Student: The target is a glutaredoxin domain-containing protein from asterids: MVIVTRLVANKAVVIFSKSSCCICHSIRTLICSFGANPTVYELDEHPDGQLIERELKALGCKPCIPSVFIGQELIGGANEIMSMHLRGHLVPMLIKERAIWL
The starting binder is a nanobody: QVQLQESGGGLEQAGDSLRLSCAASGLTSSFYYMGWFRQAPGKEREFVAYISTRRGTTYYTNSVKGRFTISRDNAKNTVYLQMNSLKPEDTAVYYCARAANYPYDDSDKAYDYWGQGTQVTVSS

This is the structural model for those sequences.
């Protein structure tokens, strides 16, 4: 079992981040603004951070942060989240995966 | 190395059903999307449907909604397209494809691996 699979299990929203990453903070803030409570892993502070980065790159995450999972599905990075939001798909997905309630 | 192989294409009559299969090998993650596209002669390749690997979330283009069903057998690493109520307009080469990230639009840009295609011909 890869470590990313374990970390996203049973979580509505997971964000892989670094504490020094401004774009990561913006994506976290956006998702929180809809009432979600994402699980955030700061890879620069995580004991397995380098292994997690390697796994994220192998999944196709370029850059490896931010990487956002909703409902244990890889959405992608900042571009994918912003595109999903602008097309009106992000909030409905958060509702569907019970990351927020309306 | 990721390889995708479609099968199950053929000649059918309007109103009939056909099931396409896409066998995948060389995939090392469980976080991706599988899609079907089709290309009729002289036309652009168009999106048909996708399914997510983890949750089985599906999405369909409007012209096939209610007639086509995409599904996945995780044990066999195989994705299916069940095509019911076939129309001559469904005649095309059907391609299986894989996307690493959420395919947030209908374009083929999110898909990085493609099969060779299987011909489906629907006669009236």
């Amino acid at each position: 079992m890869v470590i990313v699979t374990r970390l996203v299990a049973n979580k509505a929203v997971v964000i892989f981040s670094k504490s020094s990453c401004c774009i990561c903070h913006s994506i976290r803030t956006l998702i929180c603004s809809f009432g979600a409570n994402p699980t955030v892993y700061e890879l620069d502070e995580h004991p397995d951070g380098q292994l997690i980065e390697r796994e994220l790159k192998a999944l196709g995450c370029k850059p490896c942060i931010p990487s956002v999972f909703i409902g244990q599905e890889l959405i992608g990075g900042a571009n994918e989240i912003m595109s999903m939001h602008l097309r009106g798909h992000l909030v409905p997905m958060l509702i569907k995966e019970r990351a927020i309630w309306l | 190395q990721v390889q995708l192989q479609e099968s199950g294409g053929g000649l059918e009559q309007a109103g009939d059903s056909l099931r396409l299969s896409c066998a995948a090998s060389g995939l090392t993650s469980s976080f991706y999307y599988m899609g079907w596209f089709r290309q009729a002669p002289g036309k652009e390749r168009e999106f048909v449907a996708y399914i997510s690997t983890r949750r089985g979330t599906t999405y369909y283009t409007n012209s096939v909604k209610g007639r086509f069903t995409i599904s996945r057998d995780n044990a066999k690493n195989t994705v299916y397209l069940q095509m019911n109520s076939l129309k001559p307009e469904d005649t095309a080469v059907y391609y299986c494809a894989r996307a690493a990230n959420y395919p947030y639009d209908d374009s083929d840009k999110a898909y990085d691996y493609w099969g060779q295609g299987t011909q489906v011909t629907v006669s009236s």
Where do they meet?

Tutor: On target strands carrying Phe69 and Glu73 to Gly76, and on nearby helices and loops. Numbering is sequential along each chain, with no antibody scheme. The complexes are computer models, so every outcome is a prediction rather than a measurement.

Student: What does Y33Q do in the binder's CDR1?

Tutor: It makes a much poorer predicted binder. Tyr33 hydrogen-bonds to the backbone of target Leu74, whereas with glutamine the model finds no reliable placement. A shorter, flexible side chain may not hold that bond.

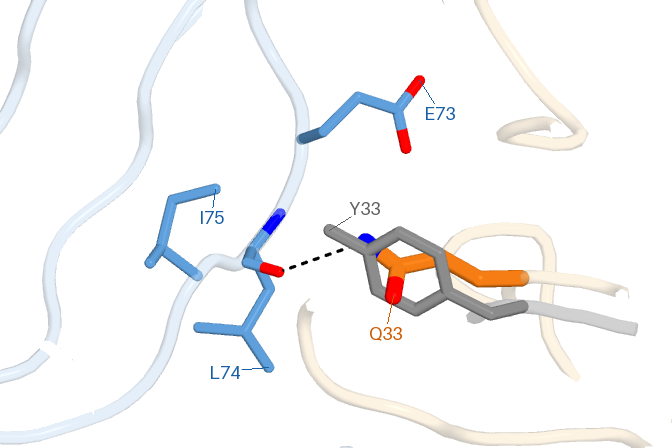
Y33Q beside target Glu73, Leu74 and Ile75, with the old side chain gray, the new one orange and target residues blue. Here and below, any dashes link polar atoms that lie close in one sampled model; only those that persist from model to model count as bonds in the text.

Student: And Y33F?

Tutor: That mutant is far less likely to bind, by the model, and its position is uncertain too. Phenylalanine keeps the ring but lacks the hydroxyl, suggesting that the bond to target Leu74 is important.

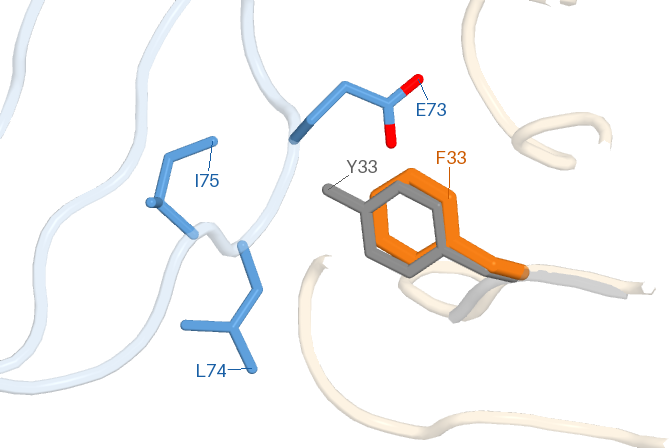
Y33F near target Glu73, Leu74 and Ile75.

Student: What about Y104N in CDR3?

Tutor: It is predicted to bind much more tightly and becomes the running best. Tyr104 rests against target Glu80 and Ser83. Asn104 contacts Ser83 and Met84, hydrogen-bonds to the backbone of Glu80 and Met84, and bonds to Arg87 through its own backbone. With the loop as it stands, a small amide seems to fit this helix well.

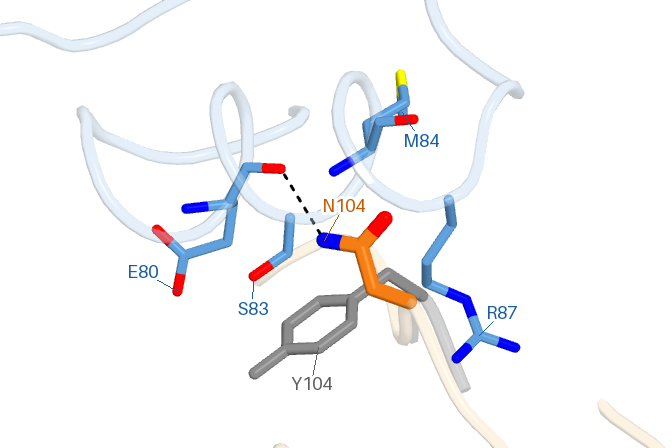
Y104N with target Glu80, Ser83, Met84 and Arg87.

Student: With Asn104 in place, how does F31L fare in CDR1?

Tutor: It is a far poorer predicted binder. Phe31 lies against target Thr5, Val8, Leu59 and Phe69, while leucine reaches only Leu59. Binder Arg98 and Ala100 gain contacts with target Leu59 and Gly60, but this mostly hydrophobic patch apparently needs a broad ring.

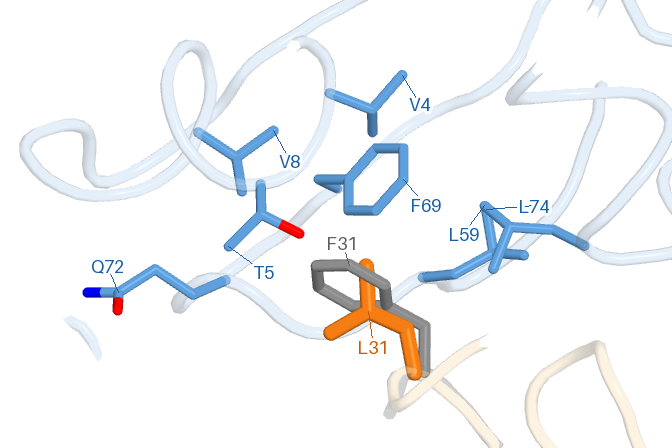
F31L among target residues including Thr5, Val8, Leu59 and Phe69.

Student: Suppose we pair a CDR2 replacement with one in CDR3, S52N/N104Y?

Tutor: By the model, binding becomes much less likely, with no dependable arrangement. Ser52's hydrogen bond to target Glu73 and Asn104's helix contacts are both at stake. The starting design docks with Tyr104, so Asn52 is suspect, though it is never tried alone.

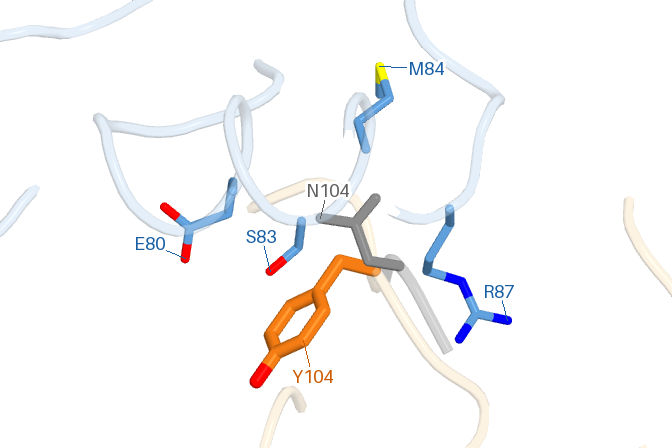
N104Y near target Glu80, Ser83, Met84 and Arg87, with the mutant laid onto the earlier design's pose.

Student: And R54N/G56K, both in CDR2?

Tutor: Predicted binding is about the same, so the running best stays. Arg54 and Gly56 only graze the target. Asn54 now leans on target Glu73, as does Ser52, and Thr57 hydrogen-bonds to it. Lys56 forms a salt bridge with target Glu97 and a backbone bond to Lys96. However, binder Arg55 loses its hold on Glu73 and Glu97, so gains and losses may cancel.

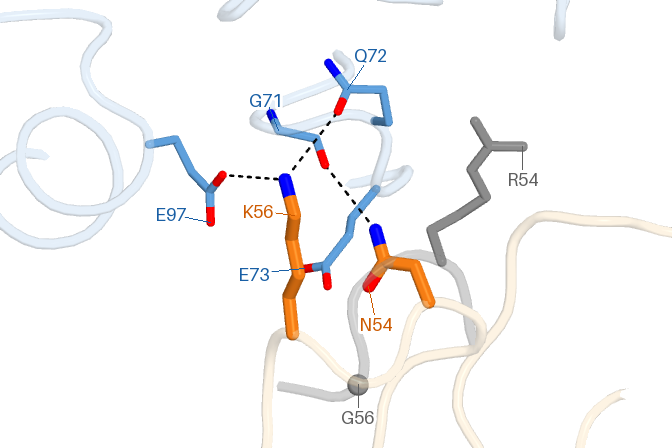
R54N/G56K near target Gly71, Gln72, Glu73 and Glu97, with the old binder laid onto the new pose.

Student: What happens with Y33R?

Tutor: The mutant is predicted to bind far more weakly and has no trustworthy placement. Arginine can donate hydrogen bonds, but probably cannot reproduce tyrosine's rigid approach to target Leu74.

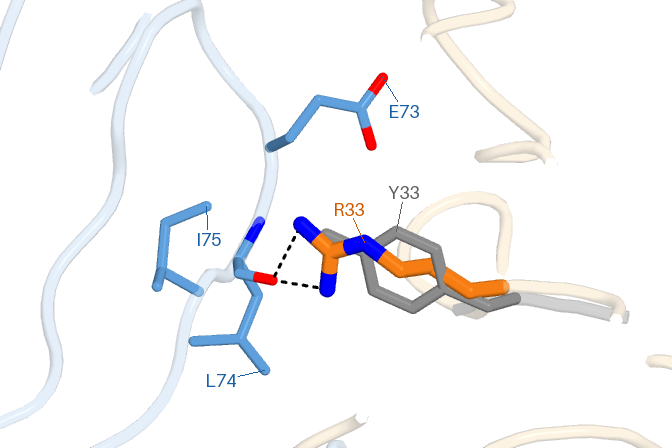
Y33R beside target Glu73, Leu74 and Ile75.

Student: How about Y102V in CDR3?

Tutor: It is a much poorer predicted binder. Valine keeps the backbone-to-backbone hydrogen bond with target Ile75 and still touches Ile75 and Met84, but misses Met93, which tyrosine reaches. Binder Asn104 also loses its Ser83 contact and Met84 bond. The large side chain may both fill this hydrophobic spot and steady the loop.

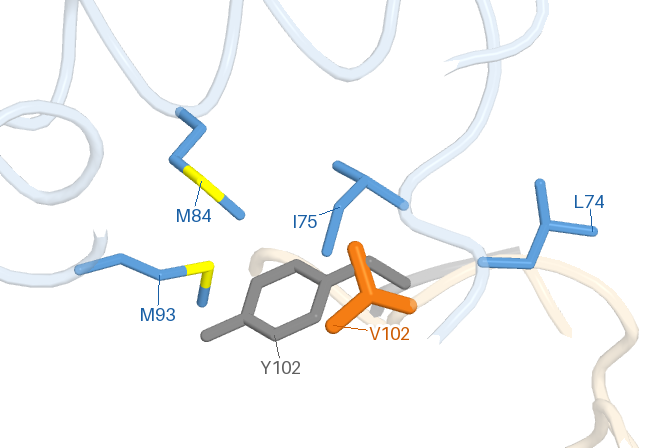
Y102V with target Leu74, Ile75, Met84 and Met93.

Student: And Y102P?

Tutor: Binding is far less likely, by the model, which cannot place this mutant with confidence. Proline lacks both tyrosine's reach and a backbone NH, so it could disrupt the pairing with target Ile75 as well.

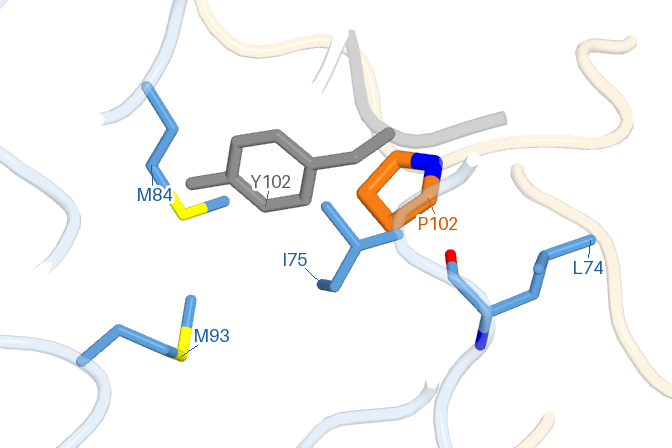
Y102P near target Leu74, Ile75, Met84 and Met93, with the mutant laid onto the earlier design's pose.

Student: What does Y33L give?

Tutor: A far poorer predicted binder, without a settled position. Leucine's side chain cannot hydrogen-bond to target Leu74, and hydrophobic bulk seems to be no substitute.

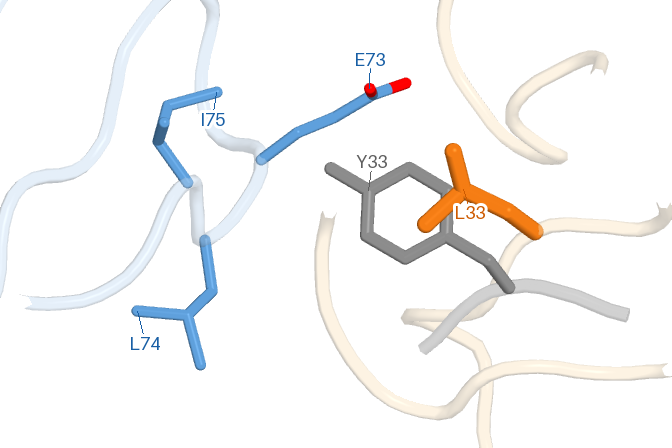
Y33L near target Glu73, Leu74 and Ile75.

Student: What about N101F/A110L in CDR3?

Tutor: This mutant is predicted to bind more tightly and is the new running best. Asn101 touches target Gly76 and Glu80 and hydrogen-bonds to Glu80. Phe101 gives up that bond but extends the contact to Gly60, Cys61 and Leu74; glycines leave room for a flat ring. Binder Asp105 also gains contact with target Arg87, including a salt bridge. Neither alanine nor leucine at 110 touches the target steadily, so Phe101 is the likelier cause, though the replacements are not separated.

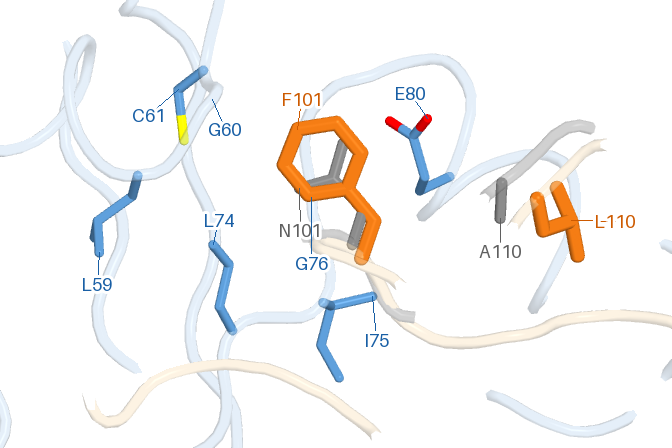
N101F/A110L, with target residues including Gly60, Cys61, Leu74, Gly76 and Glu80.

Student: Building on that, what does R55H do in CDR2?

Tutor: It gives a poorer predicted binder. Histidine keeps the hydrogen bonds with target Gly71 and Glu73 and still rests on Glu73, but the salt bridge to Glu97 disappears. Being shorter and mostly uncharged, it probably suits that acid less well.

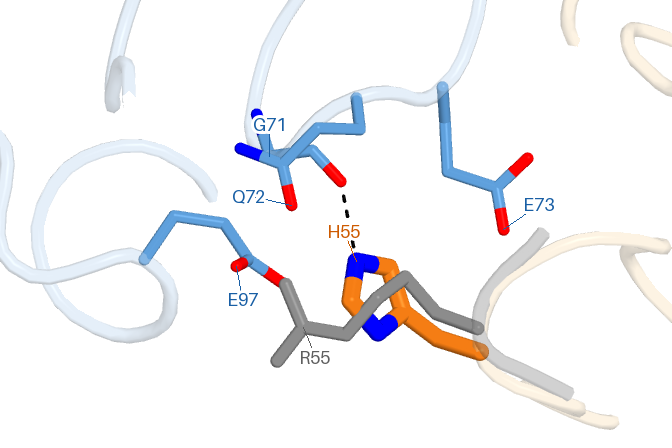
R55H with target Gly71, Gln72, Glu73 and Glu97.

Student: And F31Y/Y102D?

Tutor: The model finds it much less likely to bind and offers no reliable complex. Phe31 and Tyr102 both occupy largely hydrophobic sites. Putting aspartate's charge among target Ile75, Met84 and Met93 could be costly, but this pair alone cannot show which replacement is responsible.

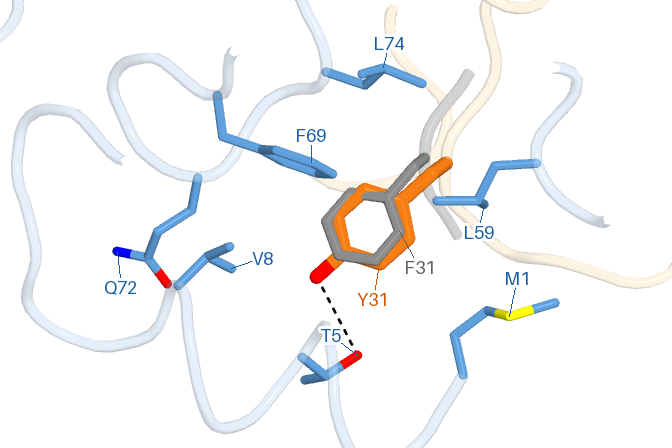
F31Y near target residues including Thr5, Val8, Leu59 and Phe69.

Student: How does F101S fare?

Tutor: It is predicted to bind much more weakly. Of the target residues under the ring, serine keeps only Glu80. Binder Arg54, Arg55 and Asp105 also lose contacts with target Glu73, Gly71 and Arg87, respectively, suggesting that Phe101 helps seat the wider interface.

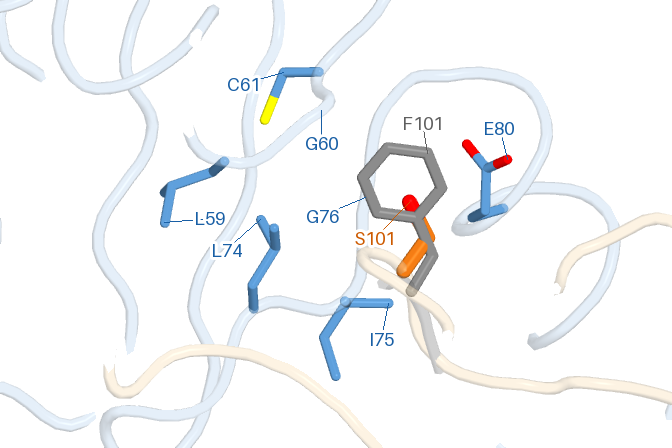
F101S with target residues including Gly60, Cys61, Leu74, Gly76 and Glu80.

Student: What about N104Y by itself?

Tutor: It is a better predicted binder and becomes the running best. Asn104 here hydrogen-bonds with target Glu80 and Arg87 and touches Ser83 and Met84. Tyrosine instead lies along Glu80, Ser83 and Arg87, while binder Arg54 loses its contact with target Glu73. The earlier preference is reversed, perhaps because N101F/A110L changes how the loop sits, though the contacts do not fully explain it.

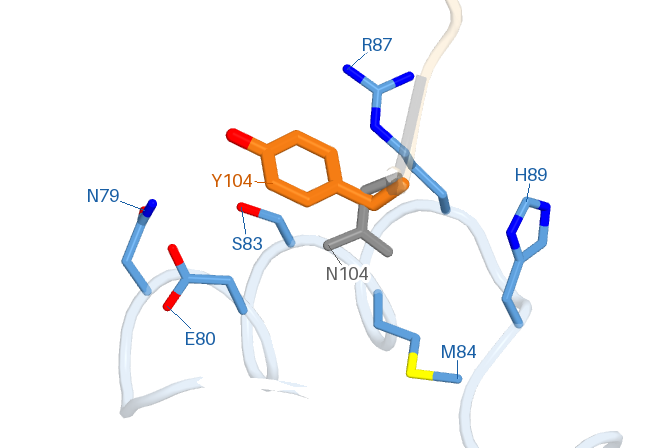
N104Y with target residues including Glu80, Ser83, Met84 and Arg87.

Student: And F31Y alone?

Tutor: Predicted binding is essentially unchanged, so Phe31 stays. Tyrosine keeps target Val8, Leu59 and Phe69, loses Val4, and hydrogen-bonds to Thr5. Either ring seems acceptable, which points to Asp102 as the trouble in F31Y/Y102D.

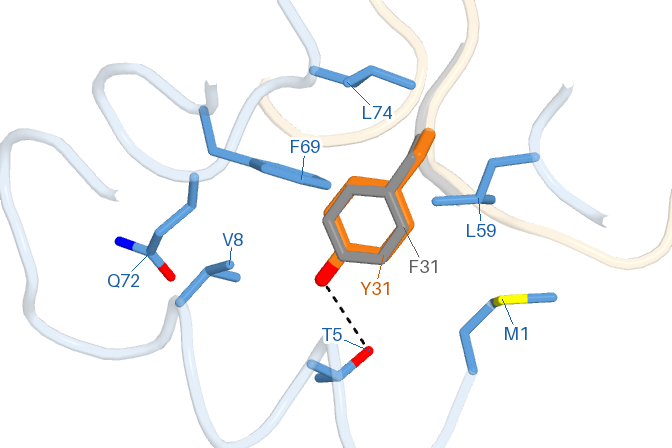
F31Y among target residues including Thr5, Val8, Leu59 and Phe69.

Student: Which design is best overall?

Tutor: The one that differs from the start only by N101F/A110L, with Tyr104 restored. It is a far better predicted binder than the start, and its interface is modelled with confidence: QVQLQESGGGLEQAGDSLRLSCAASGLTSSFYYMGWFRQAPGKEREFVAYISTRRGTTYYTNSVKGRFTISRDNAKNTVYLQMNSLKPEDTAVYYCARAAFYPYDDSDKLYDYWGQGTQVTVSS

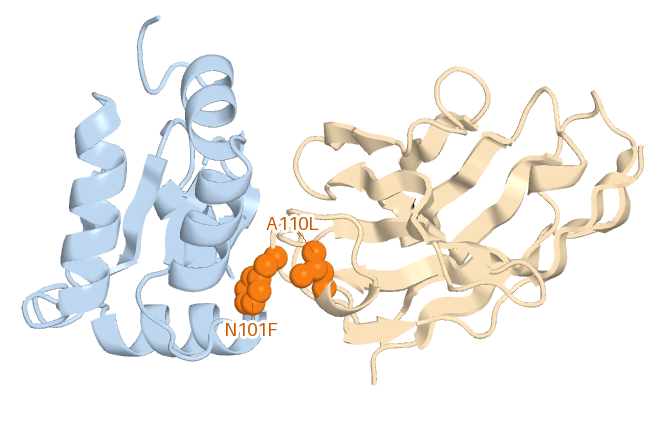
The final complex, with the target pale blue, the binder pale orange and side chains that differ from the start as orange spheres.

Student: So what does this target want from a binder?

Tutor: The predictions favor aromatic residues around the target strand from Glu73 to Gly76: phenylalanine or tyrosine at binder position 31, Tyr33 bonding to target Leu74, Phe101 over Gly60 and Gly76, and Tyr102 pairing with Ile75 and reaching Met93. At the polar edges, they favor keeping Ser52 by target Glu73 and a positive charge such as Arg55 by Glu97, while Asp105 pairs with Arg87. Position 104 depends on context, with tyrosine preferred alongside Phe101 and Leu110, and asparagine without them. They disfavor replacing Tyr33, even with phenylalanine, shrinking the side chains at 31, 101 or 102, and placing proline or, probably, an acid at 102.